The target is DNA-directed RNA polymerase II subunit RPB7.

Target sequence: MYIMDDLFQTQFISEKIKVAYNRLGKDMESYFKSYVESHIEGKCRNEGYIRIGSSKVFHYSSGLLQGSDVYFTVIFEVQCCTPYEDMTLTCIVKNINKIGIRCIIQEDENPMNVFISSEHNSQLEMDKYKEGDSVQVKVLGHRYELNDTFISIIAEII

Starting minibinder sequence: NFISIELAFLEFELFWVLSQQNEDDFDDEIFDIVLELKEEIKEILKGGESPEEQKEKILEKKDEFVKKLKKVNFSVKDAKKIFKQFLKEFGF

Backbone model:
Amino acid sequence: MYIMDDLFQTQFISEKIKVAYNRLGKDMESYFKSYVESHIEGKCRNEGYIRIGSSKVFHYSSGLLQGSDVYFTVIFEVQCCTPYEDMTLTCIVKNINKIGIRCIIQEDENPMNVFISSEHNSQLEMDKYKEGDSVQVKVLGHRYELNDTFISIIAEII
Amino acid sequence: NFISIELAFLEFELFWVLSQQNEDDFDDEIFDIVLELKEEIKEILKGGESPEEQKEKILEKKDEFVKKLKKVNFSVKDAKKIFKQFLKEFGF
Repeated sequence: MYIMDDLFQTQFISEKIKVAYNRLGKDMESYFKSYVESHIEGKCRNEGYIRIGSSKVFHYSSGLLQGSDVYFTVIFEVQCCTPYEDMTLTCIVKNINKIGIRCIIQEDENPMNVFISSEHNSQLEMDKYKEGDSVQVKVLGHRYELNDTFISIIAEII
Repeated sequence: NFISIELAFLEFELFWVLSQQNEDDFDDEIFDIVLELKEEIKEILKGGESPEEQKEKILEKKDEFVKKLKKVNFSVKDAKKIFKQFLKEFGF
């Protein structure tokens, strides 16, 4: 096991959810649970990558009627992976070519794709690495947008 | 170095797109064409012209880039997609 669950931290996120009036029912919590699983989990948002299966409905407001829809403010408790510069990662080599090395955190539900660029690692000898190798890296930069299915990382090998 | 990090993300995006196309390693010639464009854009950005002038000069490179990739059997559709990602990464 090369993957540390410490990458995921508990966070509380807020979501405004529109529900058609005729869809209102006794079990709104189940509705919001289904919503977070299909629209938020396994994807990136401002807070970072949200782990699949990690969300709980913590609180939801009373509904606000606007036209034929009811709006709820829902607070979810989630497990979130949030990158930062100079963060140290242990990752597994997956692809190697003349421009660099791509690494992952874990095979199942990978939150990050880590790129070790030859430009930032001038002493990198590509021939010394193979798929499956474990490497340690320092994050030089990160990038993700709303609904990306992973965080993109530029790193240097340690 | 901010420009160096941005270009590394561009290289990663190209790596990712090419890897998804074939499930195999991509041709070194394709990669050389992409690196040539990268160097041309870097020279344009060093020139000190306005962002609009820089964008126009970069856009003028599109047709030649697509033609070069087509000659090595790379998809025209994907070549245009890669070029669009180039513009995005440089702030255009």

All structures and outcomes here are a model's predictions, plausible but untested by experiment.

The first trial changes the binder's Ser4 to Leu, Ala8 to Phe and Phe9 to Leu, and it ranks worse than the start. In the original first helix, Ser4 hydrogen-bonds to target His120, Ala8 rests on target Ile154, and Phe9 covers the target strand from Gly141 to Arg143. The variant cannot be placed reliably, so crowding at position 8 is only one possible cause. The starting design remains the current lead.

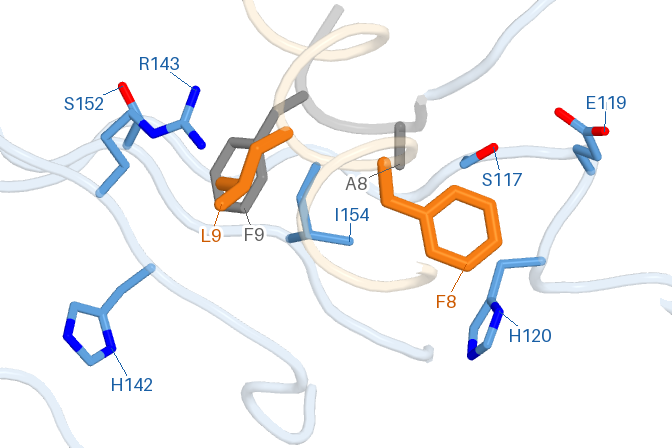
Phe9 to Leu and Ala8 to Phe, with old side chains gray, new ones orange, and target residues, including His120, Arg143 and Ile154, blue. Throughout, dashed lines are the polar contacts of just the one model drawn; the discussion ignores those that don't recur across predictions.

Combining Phe9 to Leu, Phe12 to Tyr and Phe15 to Met gives a predicted loss. The original rings line the first helix and lie against the target's strands, with Phe12 and Phe15 both meeting target Phe115. Altering them may spoil that fit, but the model finds no dependable arrangement to examine.

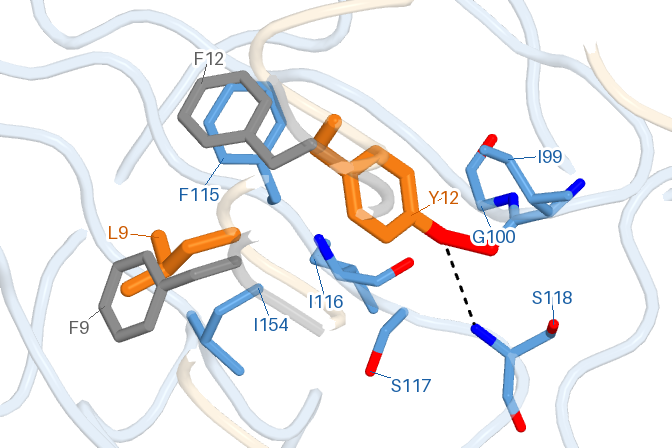
Phe12 to Tyr and Phe9 to Leu, with target Ile99, Phe115 and Ile154.

With Ala8 to Gly, Lys42 to Arg and Leu45 to Tyr, the design ranks better and becomes the current lead. Gly8 only grazes target Ile154, while binder Phe12 now reaches that residue and Leu14 meets target Ile99. Removing a methyl group may let the helix settle differently. Arg42 and Tyr45, in the second helix, make no lasting contact, although their contribution cannot be excluded.

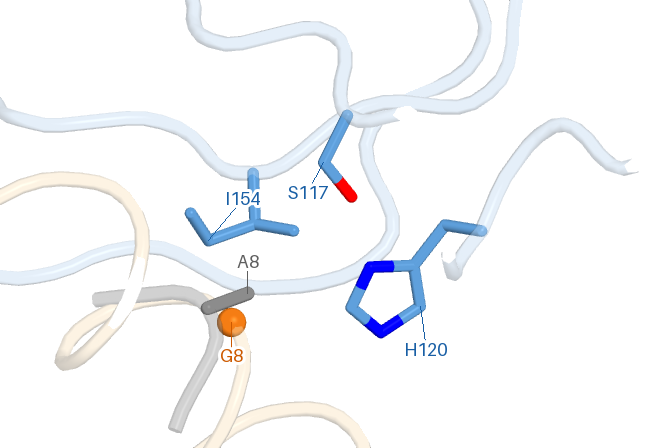
Ala8 to Gly beside target Ser117, His120 and Ile154.

Ile5 to Arg with Asp27 to Glu makes the design less likely to bind, by the model. Ile5 lies against target Leu140, whereas the loop residue Asp27 has no regular partner. The variant's placement is uncertain, which leaves the loss unexplained.

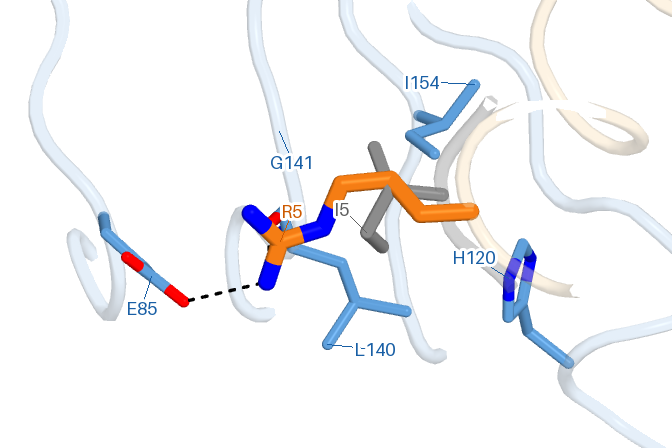
Ile5 to Arg near target Glu85, Leu140 and Ile154.

The next trial joins Ile5 to Arg with Phe12 to Met and Ser19 to Val, for a predicted gain, and all are carried forward. Arg5 forms a salt bridge with target Glu85 and leans on Ile154. The flexible Met12 keeps the old ring's contacts with target Phe115 and Ser152, and Val19 meets target Asn95. Since Arg5 also appears in the preceding loss, the accompanying substitutions seem to decide the difference.

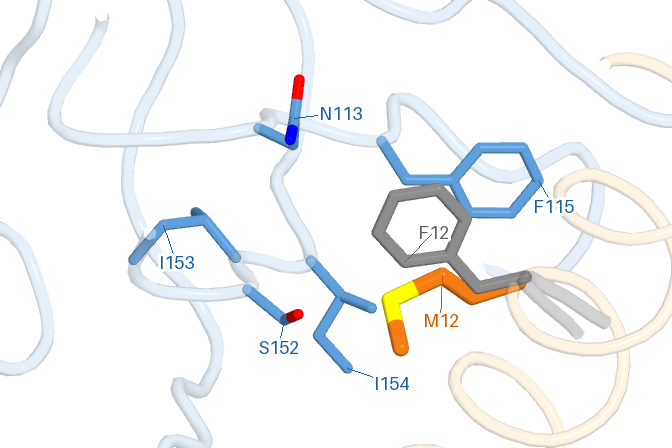
Phe12 to Met among target Phe115, Ser152 and Ile154.

A large predicted loss follows Gly8 to Ser, Phe31 to Leu and Glu89 to Met. Ser8 gains a hydrogen bond to target His120, but binder Ser4 loses one to the same residue. In the second helix, Leu31 falls short of target Asn97, and in the fourth, Met89 gives up the salt bridge to target Arg143. Any of these could contribute.

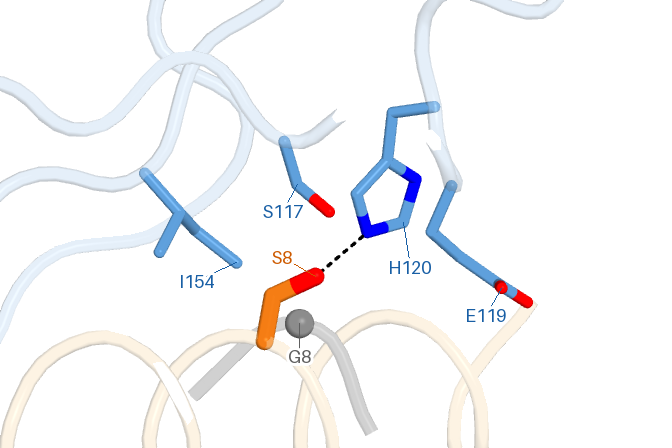
Gly8 to Ser beside target His120 and Ile154.

Glu11 to Asp, Trp16 to Asn and Phe31 to Tyr together rank better, giving a new current lead. The shorter Asp11 hydrogen-bonds to target Ser117 instead of Ser118, while Tyr31, with its added hydroxyl, takes Ser118 as a partner. Engaging both serines may explain the gain. Asn16 abandons the tryptophan's contacts with target Arg102, Asn113 and Phe150, which therefore appear dispensable here.

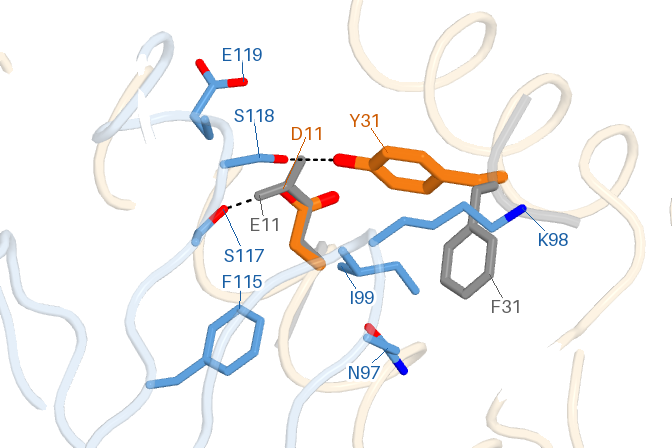
Glu11 to Asp and Phe31 to Tyr, with target Ile99, Ser117 and Ser118.

Changing Asp24 to Glu, Asp27 to Glu and Leu35 to Glu leaves the design far less likely to bind, by the model. Neither new loop glutamate holds on to the target. Glu35 brings negative charge close to target Glu119, and binder Tyr31 loses its bond to target Ser118. Repulsion is a plausible cause, as is removing a hydrophobic residue from the second helix.

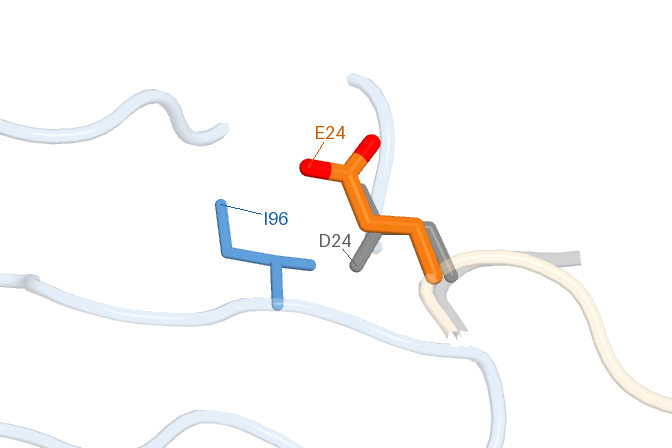
Asp24 to Glu, with target Ile96.

The trial of Gln20 to Asp, Asp27 to Glu and Leu37 to Phe ranks worse. None of the original residues engages the target steadily, and Glu27 merely brushes target Asn97 and Lys98. The effect may be indirect, since binder Asp11 loses contact with target Phe115 amid other small rearrangements.

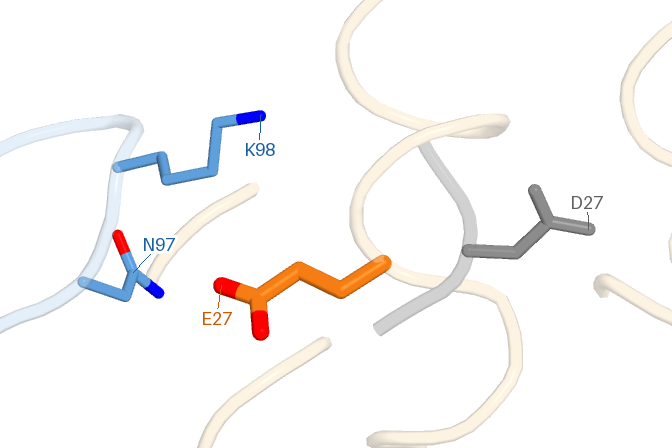
Asp27 to Glu near target Asn97 and Lys98.

Pairing Gln20 to Asp with Val34 to Leu leaves the ranking essentially unchanged, and the current lead stays. Neither position has a target partner before or after. Asp20 thus seems tolerated, which points toward Glu27 or Phe37 in the previous loss.

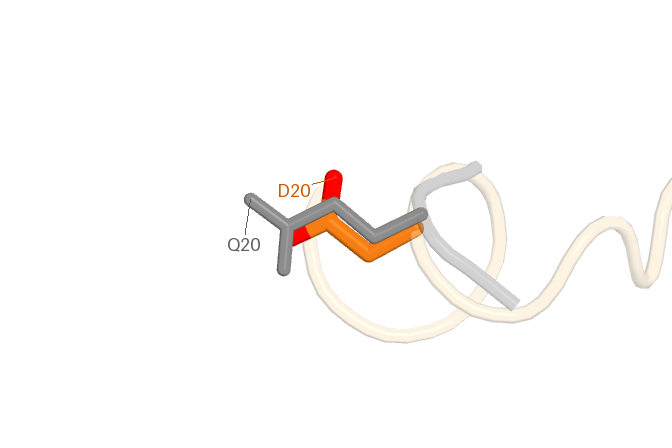
Gln20 to Asp, with no target residue near enough to show.

Asp27 to Glu together with Glu89 to Asp brings a predicted loss. Asp89 preserves the salt bridge to target Arg143, and position 27 remains without a steady partner. Binder Met12 slips off target Ile154, but other contacts form, so the interface offers no clear explanation.

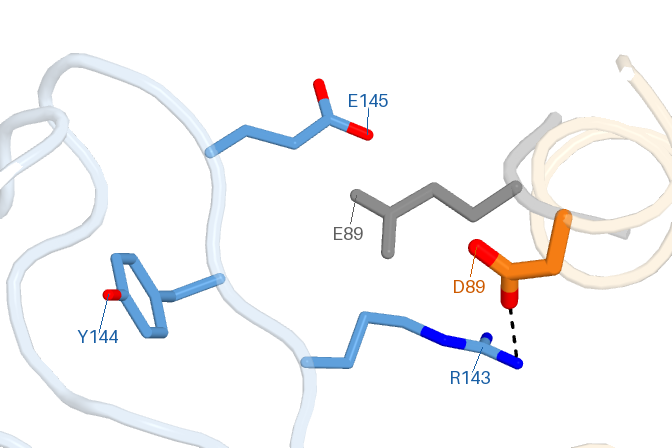
Glu89 to Asp beside target Arg143 and Glu145.

After Phe15 to Leu, Arg42 to Tyr and Gln85 to Met, the design ranks far worse. In the current lead, Phe15 nestles among target Asn95, Asn97, Ile99, Gly100, Arg102 and Phe115. Arg42 by now pairs with target Glu119, and Gln85 skims target Arg143. No trustworthy complex emerges, but leucine would probably fill less of the ring's site, and tyrosine cannot replace a positive charge.

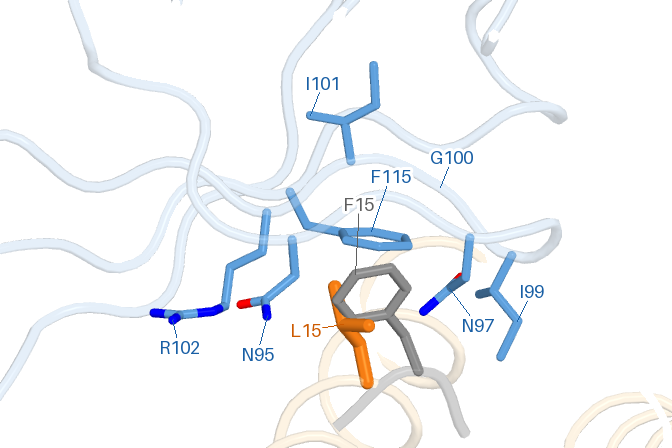
Phe15 to Leu among target Asn97, Ile99, Arg102 and Phe115.

Phe9 to Val, Phe26 to Asp and Tyr31 to Ile produce a large predicted loss. Val9 no longer reaches the target's Gly141 to Arg143 strand, Asp26 leaves the target's Asn97 to Ile99 stretch, and Ile31 has no hydroxyl for target Ser118. The binder also shifts, suggesting that these rings together help to position it.

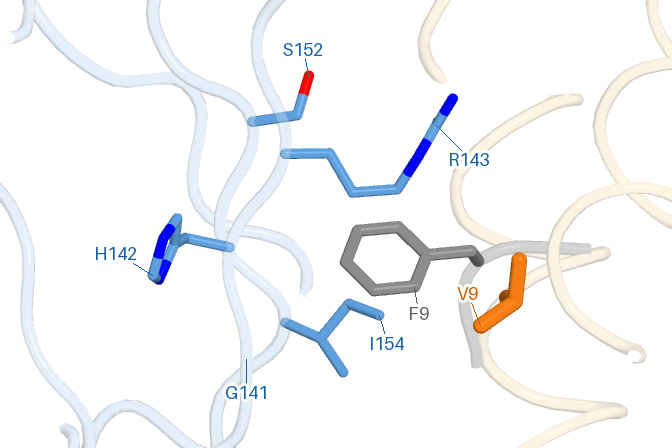
Phe9 to Val, with target Gly141, His142, Arg143 and Ile154.

A trial confined to the binder's loop, Phe26 to Leu with Asp27 to Glu, ranks far worse. Phe26 lies against target Asn97, Lys98 and Ile99, with a backbone hydrogen bond to Lys98, whereas Leu26 retains only Ile99. Binder Tyr31 also loses its bond to target Ser118. The missing ring is the likelier cause, although Glu27, still without a partner, may share in it.

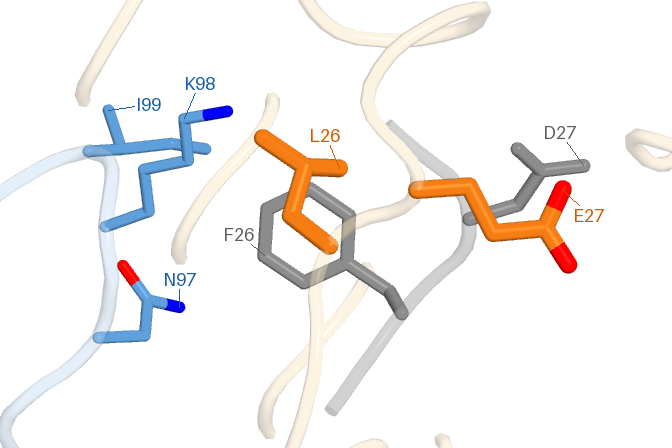
Phe26 to Leu and Asp27 to Glu, with target Asn97, Lys98 and Ile99.

With Tyr31 to Trp, Lys88 to Arg and Glu89 to Ser, the model finds binding less likely. Trp31 keeps target Ile99 but drops the hydrogen bond to Ser118. Arg88 maintains the salt bridge to target Glu145, while Ser89 offers target Arg143 only a hydrogen bond in place of a charge pair. The changes at 31 and 89 could each matter.

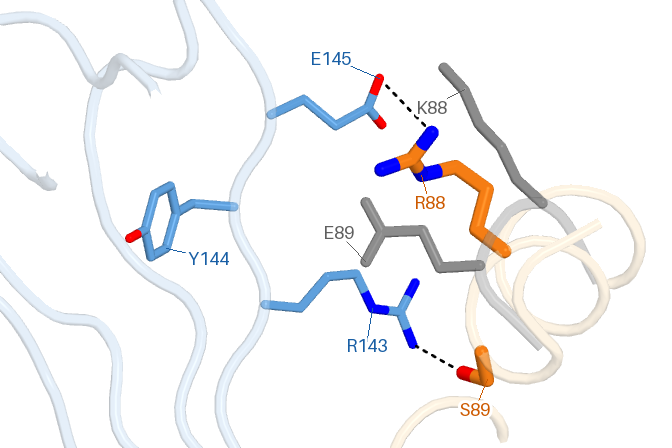
Lys88 to Arg and Glu89 to Ser beside target Arg143 and Glu145.

Phe9 to Trp, Asp11 to Tyr and Asp28 to Thr lead to a steep predicted loss. The substitutions enlarge the ring on the target's strand, replace the small partner of target Ser117, and remove an acid paired with target Lys98. Crowding and lost polar contacts are reasonable guesses, though the model cannot settle on a placement.

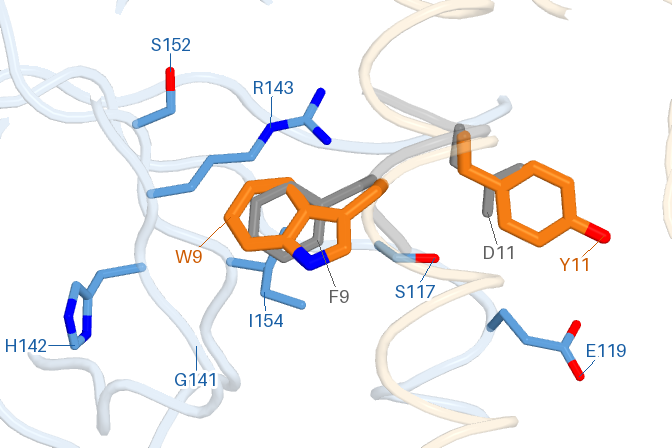
Phe9 to Trp and Asp11 to Tyr, with target Ser117, His142 and Ile154.

Glu6 to Gln with Glu89 to Asp ranks better, and both are kept. Gln6 relinquishes its predecessor's salt bridge to target Arg143, but Asp89 retains its own, binder Glu13 forms another, and Gln85 moves against that arginine. Asp89 and the Glu13 bridge also occur in the earlier loss with Glu27, so the difference seems to lie in having Gln6 or keeping Asp27. Neutralizing position 6 may ease repulsion among the acids around the arginine.

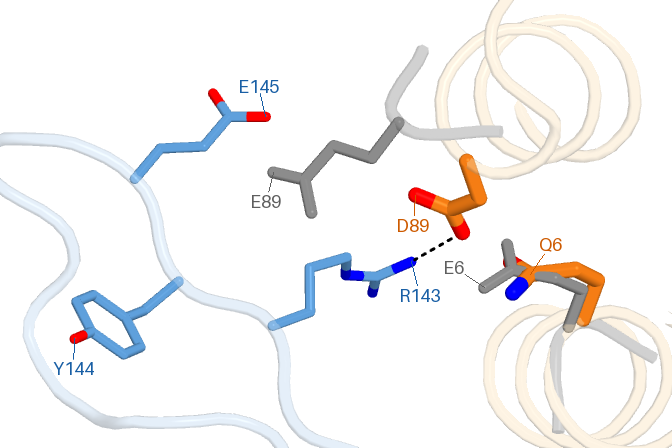
Glu89 to Asp and Glu6 to Gln, with target Arg143 and Glu145.

This design is the best overall, ranking far better than the start, and its interface is modelled with confidence.

Final sequence: NFISRQLGFLDMELFNVLVQQNEDDFDDEIYDIVLELKEEIREIYKGGESPEEQKEKILEKKDEFVKKLKKVNFSVKDAKKIFKQFLKDFGF

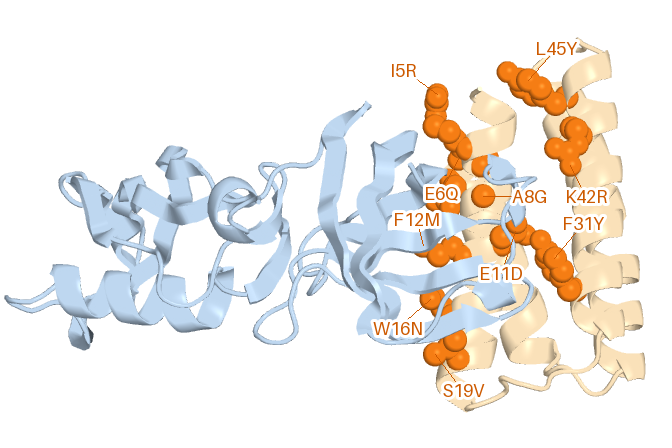
The final complex, with the target pale blue, the binder pale orange, and side chains that differ from the start as orange spheres.

The predictions favor an interface built on aromatic side chains, although every trial combines substitutions and individual roles remain inferred. Binder Phe9 covers the target's Gly141 to Arg143 strand, Phe15 sits by target Ile99 and Phe115, and Phe26 lies along target Asn97 to Ile99. Glycine at 8 and methionine at 12 suit the first helix. Hydrogen bonds run from binder Ser4, Asp11 and Tyr31 to target His120, Ser117 and Ser118, respectively.

Around these, the model favors complementary charge: acids at binder positions 13 and 89 for target Arg143, an acid at 28 for target Lys98, and basic residues at 38 and 42 for target Glu119 and at 88 for target Glu145. Position 6 can be neutral. The combinations it disfavors replace Phe9, Phe15 or Phe26, enlarge position 8, remove the hydroxyl at 31 or the charge at 89, or add an acid near target Glu119. Glutamate at 27 appears only in predicted losses and is best avoided, though its contacts do not show why.